A lone loop tryptophan, in a patch rich in arginines, is the landmark of this site on a GNAT family N-acetyltransferase from Burkholderia. The binder is a 64-residue helical minibinder. Every structure here is computed, as is every verdict on binding, and nothing has been measured.

Target: MRVRMNKSAIVAAVDGWQCFKHDLLRARAQRSNGGWANYFLLHVGSDEAGLMVLDILDRPPCAVIREIYVLPDFRQGGLGDQLLSHAQTVAERRLLRTLKLEVRPLDASTSLEWLTQWYLKRGFREDPTRPAEMIKEFAGSTVS

Starting binder: SSEEIMDAAYWKFYRYKQKLHRKLEALAGDGIITSSEFARILSEFEQKMYRKLEKLEKKLEKLQ

A model of the two together, with the target as the first chain:
């Protein structure tokens, strides 16, 4: 382990849940499988460090975050933020203006309250009538 | 508008599908259903919901 890290984290699209080499990540991707699912691998150097599953919907036109998960060994550097930033970039490239999610603990180390606050700090708002559902709206790009 | 009604209906279907998926994951994890049953139940739900969405869309088209 280095005292000071020089490695950059990279988020890359992959073709399906089968593309994850790390057993825990592959199992999580498989459980989130579906016809709308888009899969993203977070890696640090040669190491798989996390995943994101993003559903892209036509109706309503929005993106839904199914999973943002970072392996415990990699939870010390804002890598969740890199995945979330990538989700918004993908949504904006698809001319979408909304990210949606349902806040759920992904393992025993993540509290619902902590995760809700994490999203609130990042521009999501709670749905006042639907507990645990959160929405972030952003300006879409316009193509002239 | 008809577009707003259809968007709301598709979103409702998406939410129900996600709730069903979570229930099926729990049942499969407890050994109550097999992977084959998991897939069949989800596929049948999707087929039912798409038929309902199609009927709704046709009704809205007749009102225009």
């Amino acid at each position: 382990m280095r005292v000071r890290m020089n490695k950059s984290a990279i988020v890359a699209a992959v073709d399906g849940w089968q593309c994850f080499k790390h057993d825990l990540l592959r199992a999580r991707a498989q459980r989130s499988n579906g016809g709308w699912a888009n899969y993203f691998l977070l890696h640090v150097g040669s190491d798989e460090a996390g995943l994101m599953v993003l559903d892209i919907l036509d109706r309503p036109p929005c993106a839904v975050i199914r999973e943002i998960y970072v392996l415990p060994d990699f939870r010390q550097g804002g890598l969740g933020d890199q995945l979330l930033s990538h989700a918004q970039t993908v949504a904006e490239r698809r001319l979408l203006r909304t990210l949606k999610l349902e806040v759920r603990p992904l393992d025993a180390s993540t509290s619902l309250e902590w995760l809700t606050q994490w999203y609130l700090k990042r521009g999501f708002r709670e749905d006042p009538t639907r507990p645990a559902e959160m929405i972030k709206e952003f300006a879409g790009s316009t193509v002239s | 508008s008809s577009e707003e009604i259809m968007d709301a209906a598709y979103w409702k279907f998406y939410r129900y599908k996600q709730k069903l998926h979570r229930k099926l994951e729990a049942l499969a994890g407890d050994g109550i259903i097999t992977s084959s049953e998991f897939a069949r139940i989800l596929s049948e739900f999707e087929q039912k919901m798409y038929r309902k969405l199609e009927k709704l869309e046709k009704k809205l088209e007749k009102l225009q």

Each mutant is made from the baseline, meaning the best design so far, and compared with it. Edits always refer to the binder.

## Mutant 1: F13N, H21P, Y50W

The F13N, H21P and Y50W mutant is predicted to bind far less tightly than the baseline, and is dropped. Binder Phe13 originally rests against target Trp36, which Tyr50 only grazes, and His21 hydrogen-bonds to the backbone of target Arg31. The mutant has no reliable placement. A helix-breaking proline is a plausible cause, though it isn't tested alone.

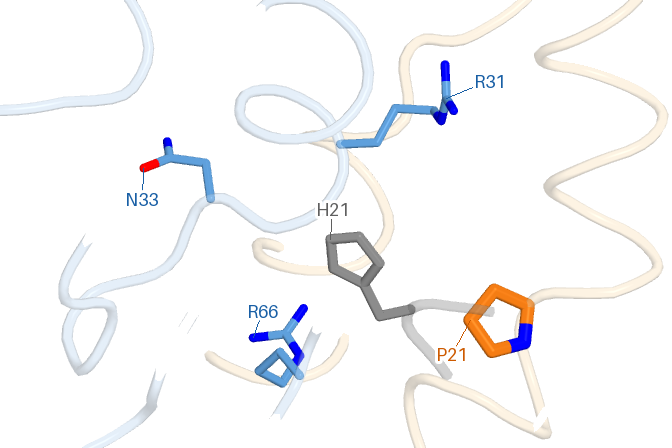
H21P is overlaid on the earlier pose near target Arg31, Asn33 and Arg66, with the old side chain gray, the new one orange and target residues blue. Each close-up shows one of several predicted models, with close polar atoms joined by dashes; the discussion ignores those that don't recur across predictions.

## Mutant 2: W11Y, F13Q, Q18S, L27A

The predicted effect of W11Y, F13Q, Q18S and L27A is weaker binding, so the baseline stands. Binder Trp11 covers target Leu57, Pro60, Val64 and Lys100, Phe13 meets target Trp36, and Gln18 hydrogen-bonds to target Arg66. Leu27 makes no lasting contact. Without a trustworthy new pose, the blame can't be divided.

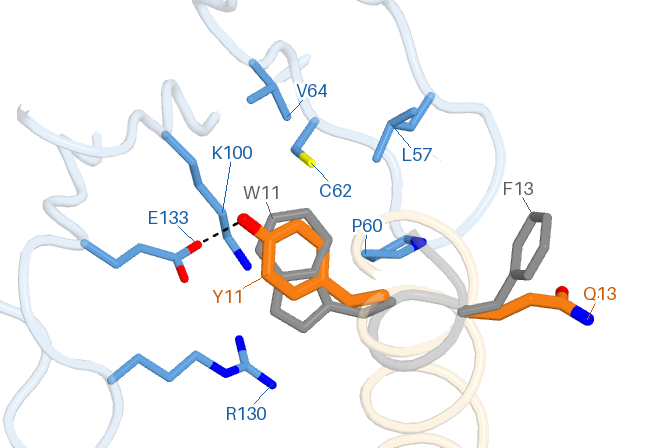
W11Y and F13Q are shown with target Leu57, Pro60, Val64 and Lys100.

## Mutant 3: W11Y, R22E, E25N, A26D

Modeling suggests that the binder gains affinity with W11Y, R22E, E25N and A26D, and all four carry forward. Binder Arg22 paired with target Glu102 but sat near the like-charged Arg104, whereas Glu22 bridges to target Arg66 and Arg104. Asn25 turns a glancing contact into hydrogen bonds with the target backbone at Gln30 and Arg31, and Asp26 adds a salt bridge to that arginine.

Tyr11 keeps much of the old packing and hydrogen-bonds to target Glu133. Better charge matching probably helps, but no edit is isolated.

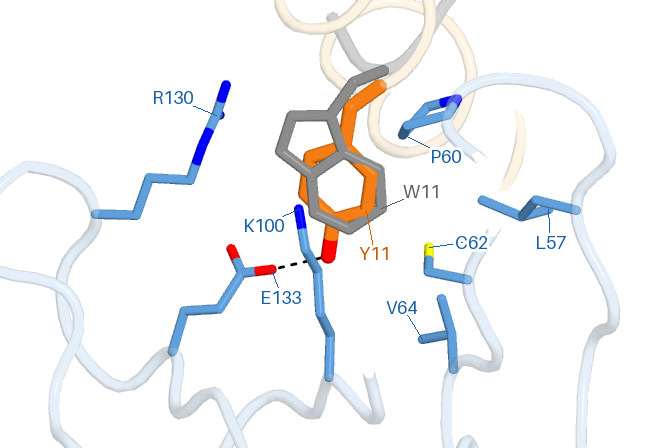
W11Y is shown among target Leu57, Pro60, Lys100, Arg130 and Glu133.

## Mutant 4: Y10W, Y11R

With Y10W and Y11R, predicted affinity is greatly diminished, and neither is kept. Binder Tyr10 lies against target Arg59, while Tyr11 covers target Leu57 and Pro60. No dependable pose emerges, but arginine would seem a poor match for a greasy patch flanked by target Lys100 and Arg130.

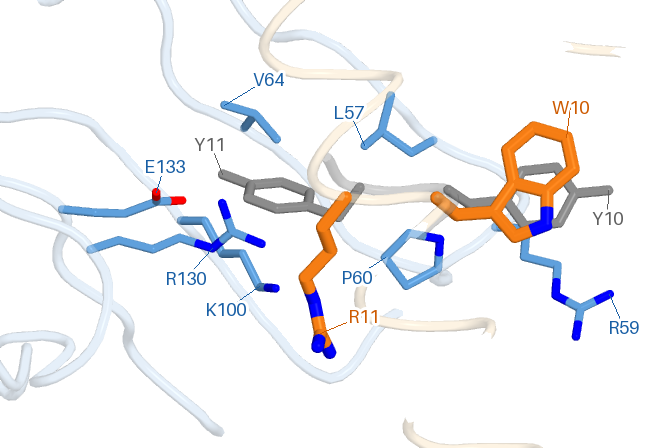
Y11R and Y10W are overlaid on the earlier pose near target Leu57, Arg59, Pro60 and Lys100.

## Mutant 5: Q18A

The computed binding outlook for Q18A is positive, and it joins the baseline. Glutamine pressed against target Arg66, which alanine only brushes, and binder Glu22 and Asp26 now settle against target Arg31. Trimming the side chain may let the neighboring acids seat better.

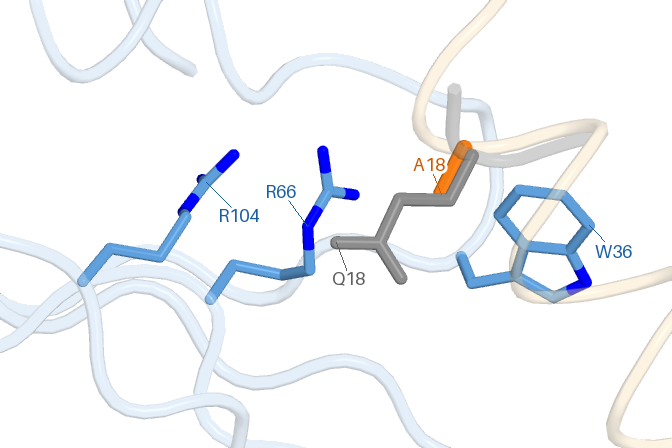
Q18A is shown with target Trp36, Arg66 and Arg104.

## Mutant 6: M6L, D7V, H21F, D26R

The M6L, D7V, H21F and D26R mutant is predicted to bind far less tightly, and is discarded. Binder Met6 hardly touches the target, but Asp7 and Asp26 pair with target Arg59 and Arg31, and His21 hydrogen-bonds to the backbone of target Asn33. The new pose is uncertain. None of the replacements can supply those salt bridges, and Arg26 would presumably repel target Arg31.

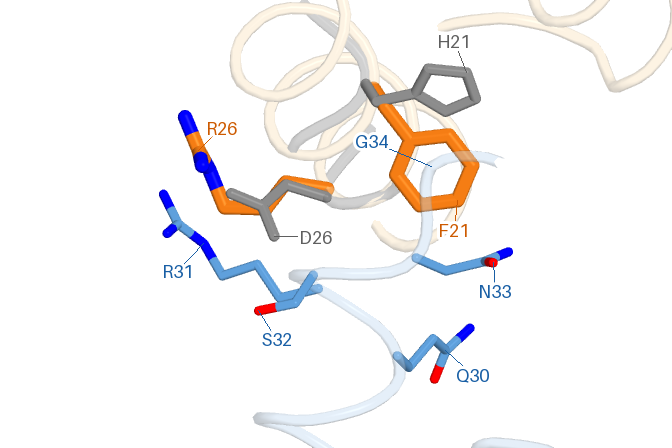
H21F and D26R are overlaid on the earlier pose along the target from Gln30 to Gly34.

## Mutant 7: D7W

The expected effect of D7W is much weaker binding, so aspartate stays. Binder Asp7 forms a salt bridge with target Arg59 and tucks against Pro60 beside it. The mutant can't be placed reliably, which could reflect lost charge, added bulk or both.

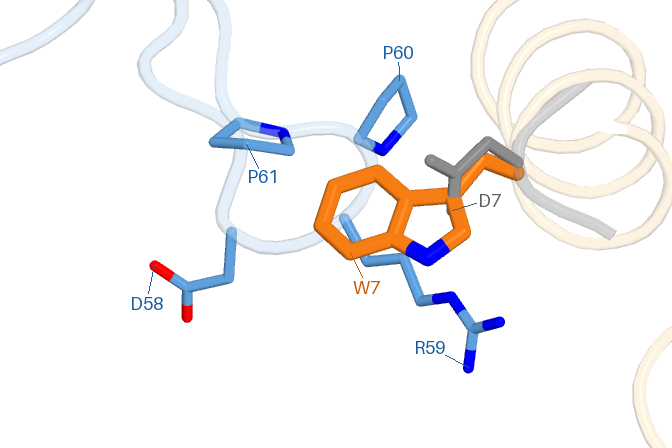
D7W is overlaid on the earlier pose beside target Asp58, Arg59, Pro60 and Pro61.

## Mutant 8: Y14H

Modeling suggests that Y14H costs affinity, and it is set aside. Binder Tyr14 nestles among target Trp36, Asp55, Leu57 and Val64, hydrogen-bonding to Asp55. Histidine keeps that bond but no longer reaches Val64, and binder Arg15 ends up near the like-charged target Arg66. The larger ring's reach appears to matter beyond the hydrogen bond.

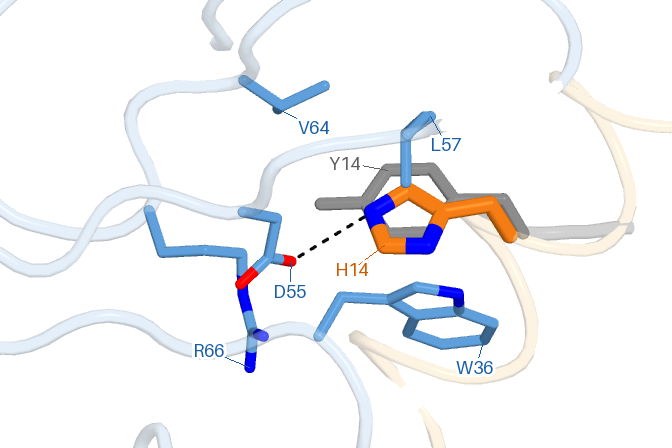
Y14H is shown among target Trp36, Asp55, Leu57 and Val64.

## Mutant 9: Y11E

With Y11E, computed affinity falls far below the baseline, which keeps its tyrosine. There is no credible new pose to inspect. Glutamate would presumably forfeit the ring's packing against target Leu57 and Pro60, and repel target Glu133 where tyrosine offers a hydrogen bond.

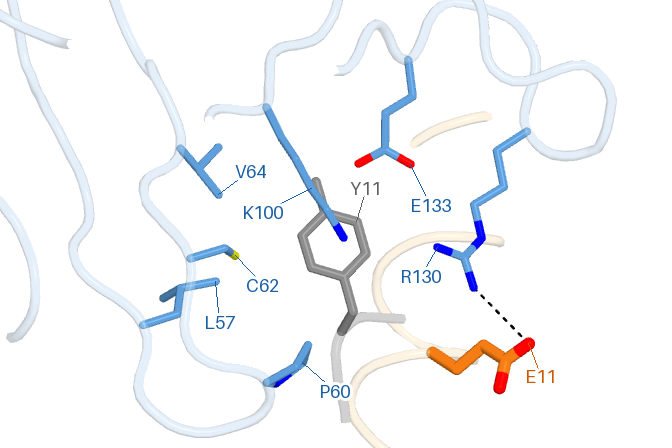
Y11E is shown with target Leu57, Pro60, Lys100 and Glu133.

## Mutant 10: Y10Q, A18S, E22T, N25S

The predicted binding outlook for Y10Q, A18S, E22T and N25S is strongly negative, and none is kept. Gln10 still meets target Arg59, and Ser18 leans on target Arg66. However, Thr22 loses the salt bridges to target Arg31, Arg66 and Arg104, while Ser25 loses the hydrogen bonds to the target backbone. Those losses are the likeliest explanation.

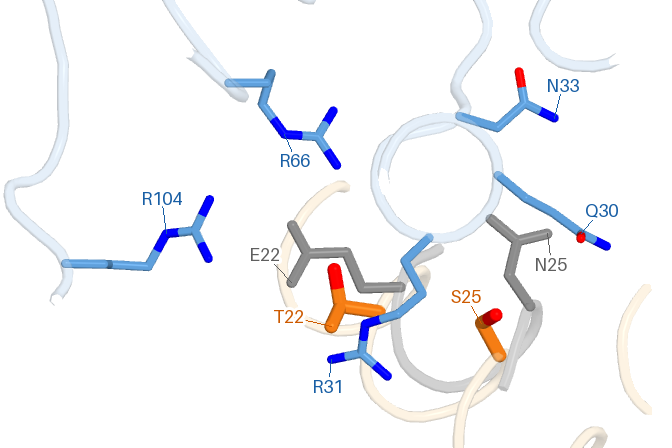
E22T and N25S are shown with target Gln30, Arg31, Asn33, Arg66 and Arg104.

## Mutant 11: K12E, H21E

The K12E and H21E mutant is expected to bind more tightly, and becomes the baseline. Binder Lys12 had no steady partner, whereas Glu12 pairs with target Arg130. Glu21 trades histidine's contacts with target Asn33 and Gly34 for a salt bridge to target Arg66. Either new charge pair could account for the gain.

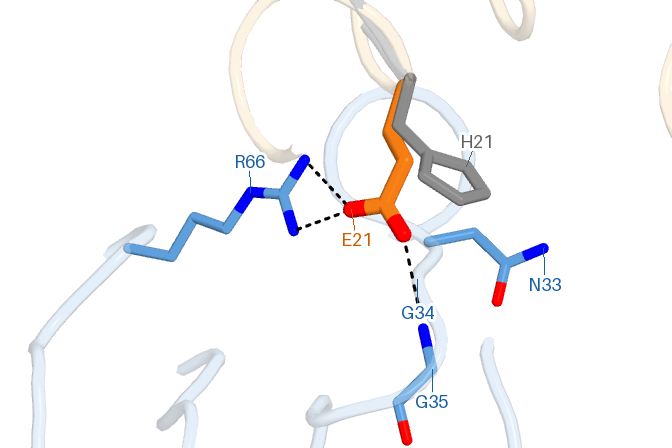
H21E is shown with target Asn33, Gly34, Gly35 and Arg66.

## Mutant 12: D7S, E57L

The predicted effect of D7S and E57L is weaker binding, so both are dropped. Serine gives up the salt bridge to target Arg59 and only skims Pro60. Binder position 57 has no persistent contact in either design, which points toward D7S.

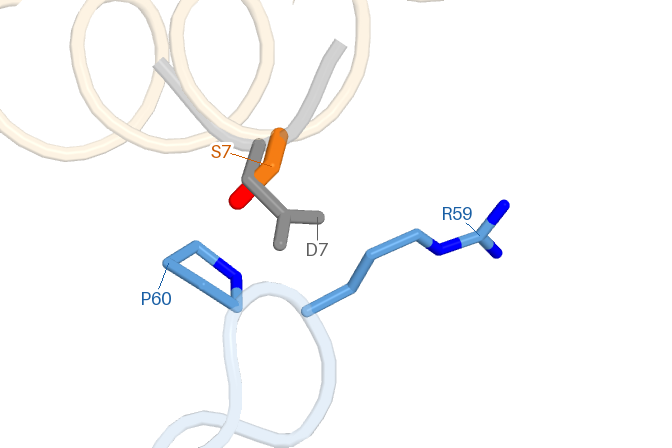
D7S is shown beside target Arg59 and Pro60.

## Mutant 13: D7A, E21Q, E22L, N25I

Modeling suggests a large loss of affinity with D7A, E21Q, E22L and N25I, leaving the baseline unchanged. The replaced acids lose their bridges to target Arg59, Arg66, Arg31 and Arg104, and Ile25 lacks asparagine's bonds to the target backbone. Leu22 and Ile25 still touch target Arg31, and binder Glu3 and Glu57 pick up target Arg59, but this apparently doesn't compensate.

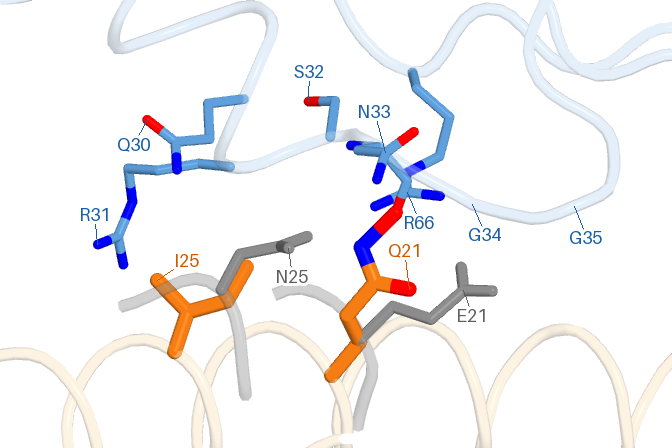
E21Q and N25I are shown with target Gln30, Arg31, Asn33 and Arg66.

## Mutant 14: A8R, E12L, K17V

With A8R, E12L and K17V, predicted affinity is roughly retained, and the baseline stays. Val17 rests on target Trp36 as lysine did. Leu12 loses the bridge to target Arg130, and Arg8 puts a like charge nearby. That tolerance hints that the Arg130 pairing is dispensable.

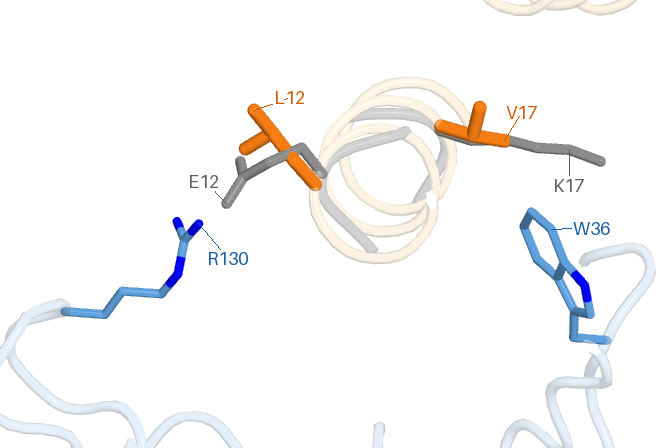
K17V and E12L are shown with target Trp36 and Arg130.

## Mutant 15: D7Q, R15F, K17S, N25D

The computed binding outlook for D7Q, R15F, K17S and N25D is strongly negative, and the set is discarded. In the baseline, these positions engage target Arg59, Glu133, Trp36 and the backbone around Arg31, respectively. No convincing pose remains to separate the effects, though aspartate lacks the amide that lets asparagine donate hydrogen bonds.

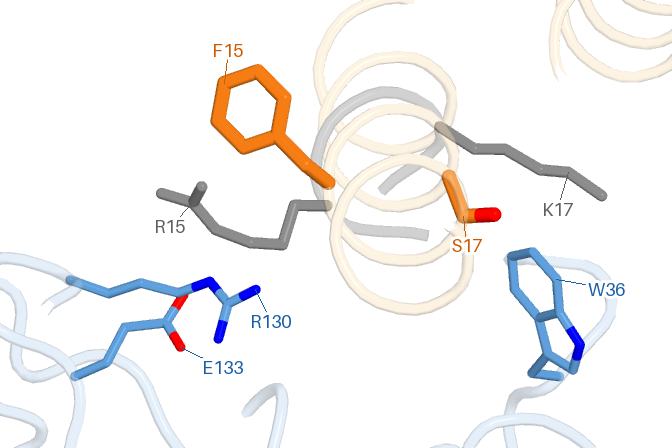
R15F and K17S are overlaid on the earlier pose near target Trp36, Arg130 and Glu133.

## Mutant 16: D7M, R15K, E22K

The D7M, R15K and E22K mutant is predicted to bind less tightly, and isn't kept. Lys15 preserves the bridge to target Glu133, but Met7 loses the one to target Arg59. Lys22 swaps attraction to target Arg31 and Arg104 for a like charge beside the latter. Removing the acids probably explains the decline.

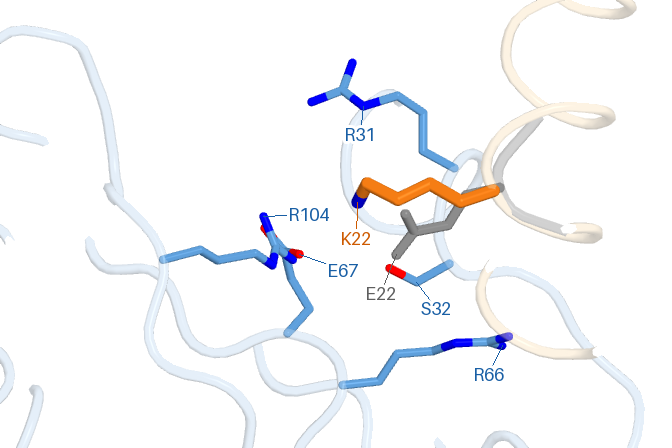
E22K is shown with target Arg31, Arg66 and Arg104.

## Mutant 17: K58R

K58R is expected to make binding neither stronger nor weaker, and the baseline keeps lysine. This conservative swap sits on the binder's second helix, and neither side chain holds a target contact.

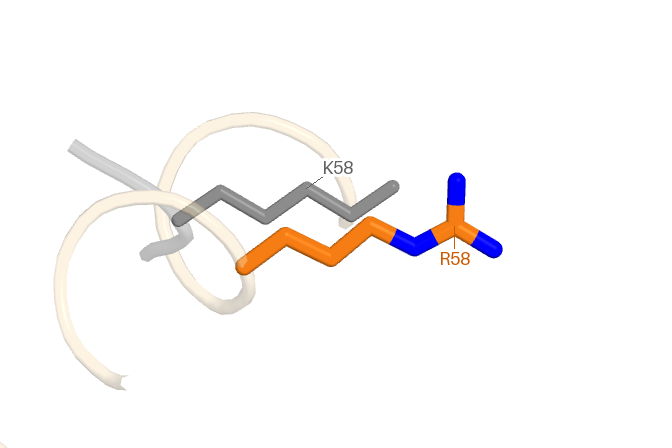
K58R is shown with no target residue close enough to draw.

## Mutant 18: E37Q, F38K, E46D

Modeling suggests that the binder gains affinity with E37Q, F38K and E46D, which carry forward. All lie on the second helix, and none of the old side chains steadily touches the target. Afterward, Lys38 merely grazes target Asn33, so the contacts don't explain the gain.

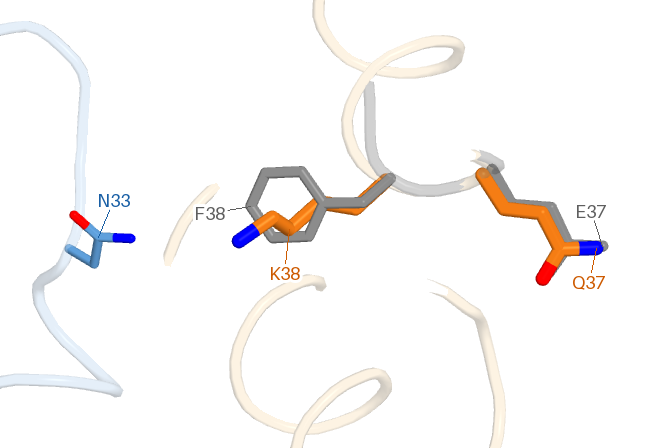
F38K and E37Q are shown with target Asn33.

## Mutant 19: D7E, R15L

With D7E and R15L, predicted affinity is about the same, and neither is adopted. Glu7 stays against target Pro60 but releases target Arg59, which binder Glu3 takes up. Leu15 loses the bridge to target Glu133 but also removes a like charge beside target Arg130. These trades may cancel.

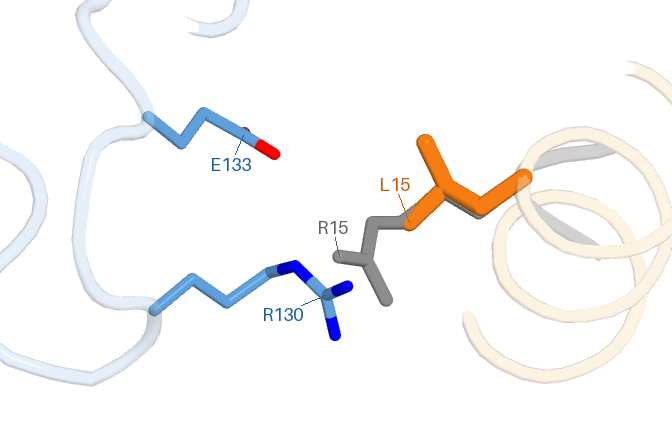
R15L is shown with target Arg130 and Glu133.

## What this target wants

The best design overall is mutant 18, predicted to bind far better than the start, with a confidently modeled interface. It carries W11Y, K12E, Q18A, H21E, R22E, E25N, A26D, E37Q, F38K and E46D.

Final binder: SSEEIMDAAYYEFYRYKAKLEEKLNDLAGDGIITSSQKARILSEFDQKMYRKLEKLEKKLEKLQ

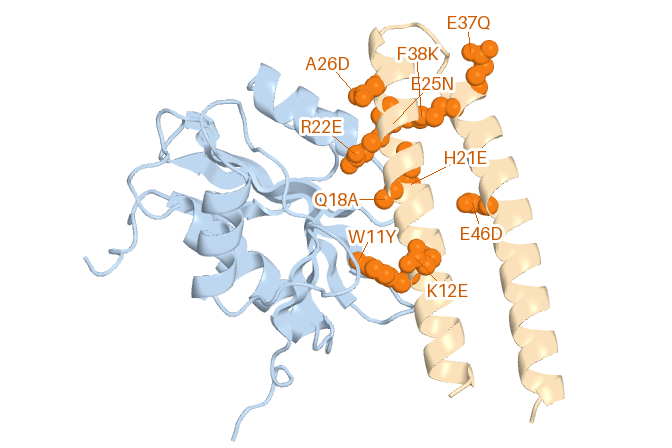
The final complex shows the target in pale blue and the binder in pale orange, with side chains that differ from the start as orange spheres.

The predictions favor a first helix with an aromatic center and acidic flanks. Binder Tyr11 and Tyr14 cover the hydrophobic patch around target Leu57 while hydrogen-bonding to target Glu133 and Asp55. An acid at binder position 7 suits target Arg59, and acids at 21, 22 and 26 suit the cluster of target Arg31, Arg66 and Arg104. A small alanine is favored at 18, and an asparagine at 25 to bond with the target backbone. Binder positions 12, 15 and 17 look more forgiving, although that evidence comes from combined edits.

The models argue against charged residues at 11, histidine at 14, and bulky or neutral replacements at 7. Combined edits also caution against proline within the binding helix, and against replacing the acids that face the arginine cluster with neutral or positive side chains.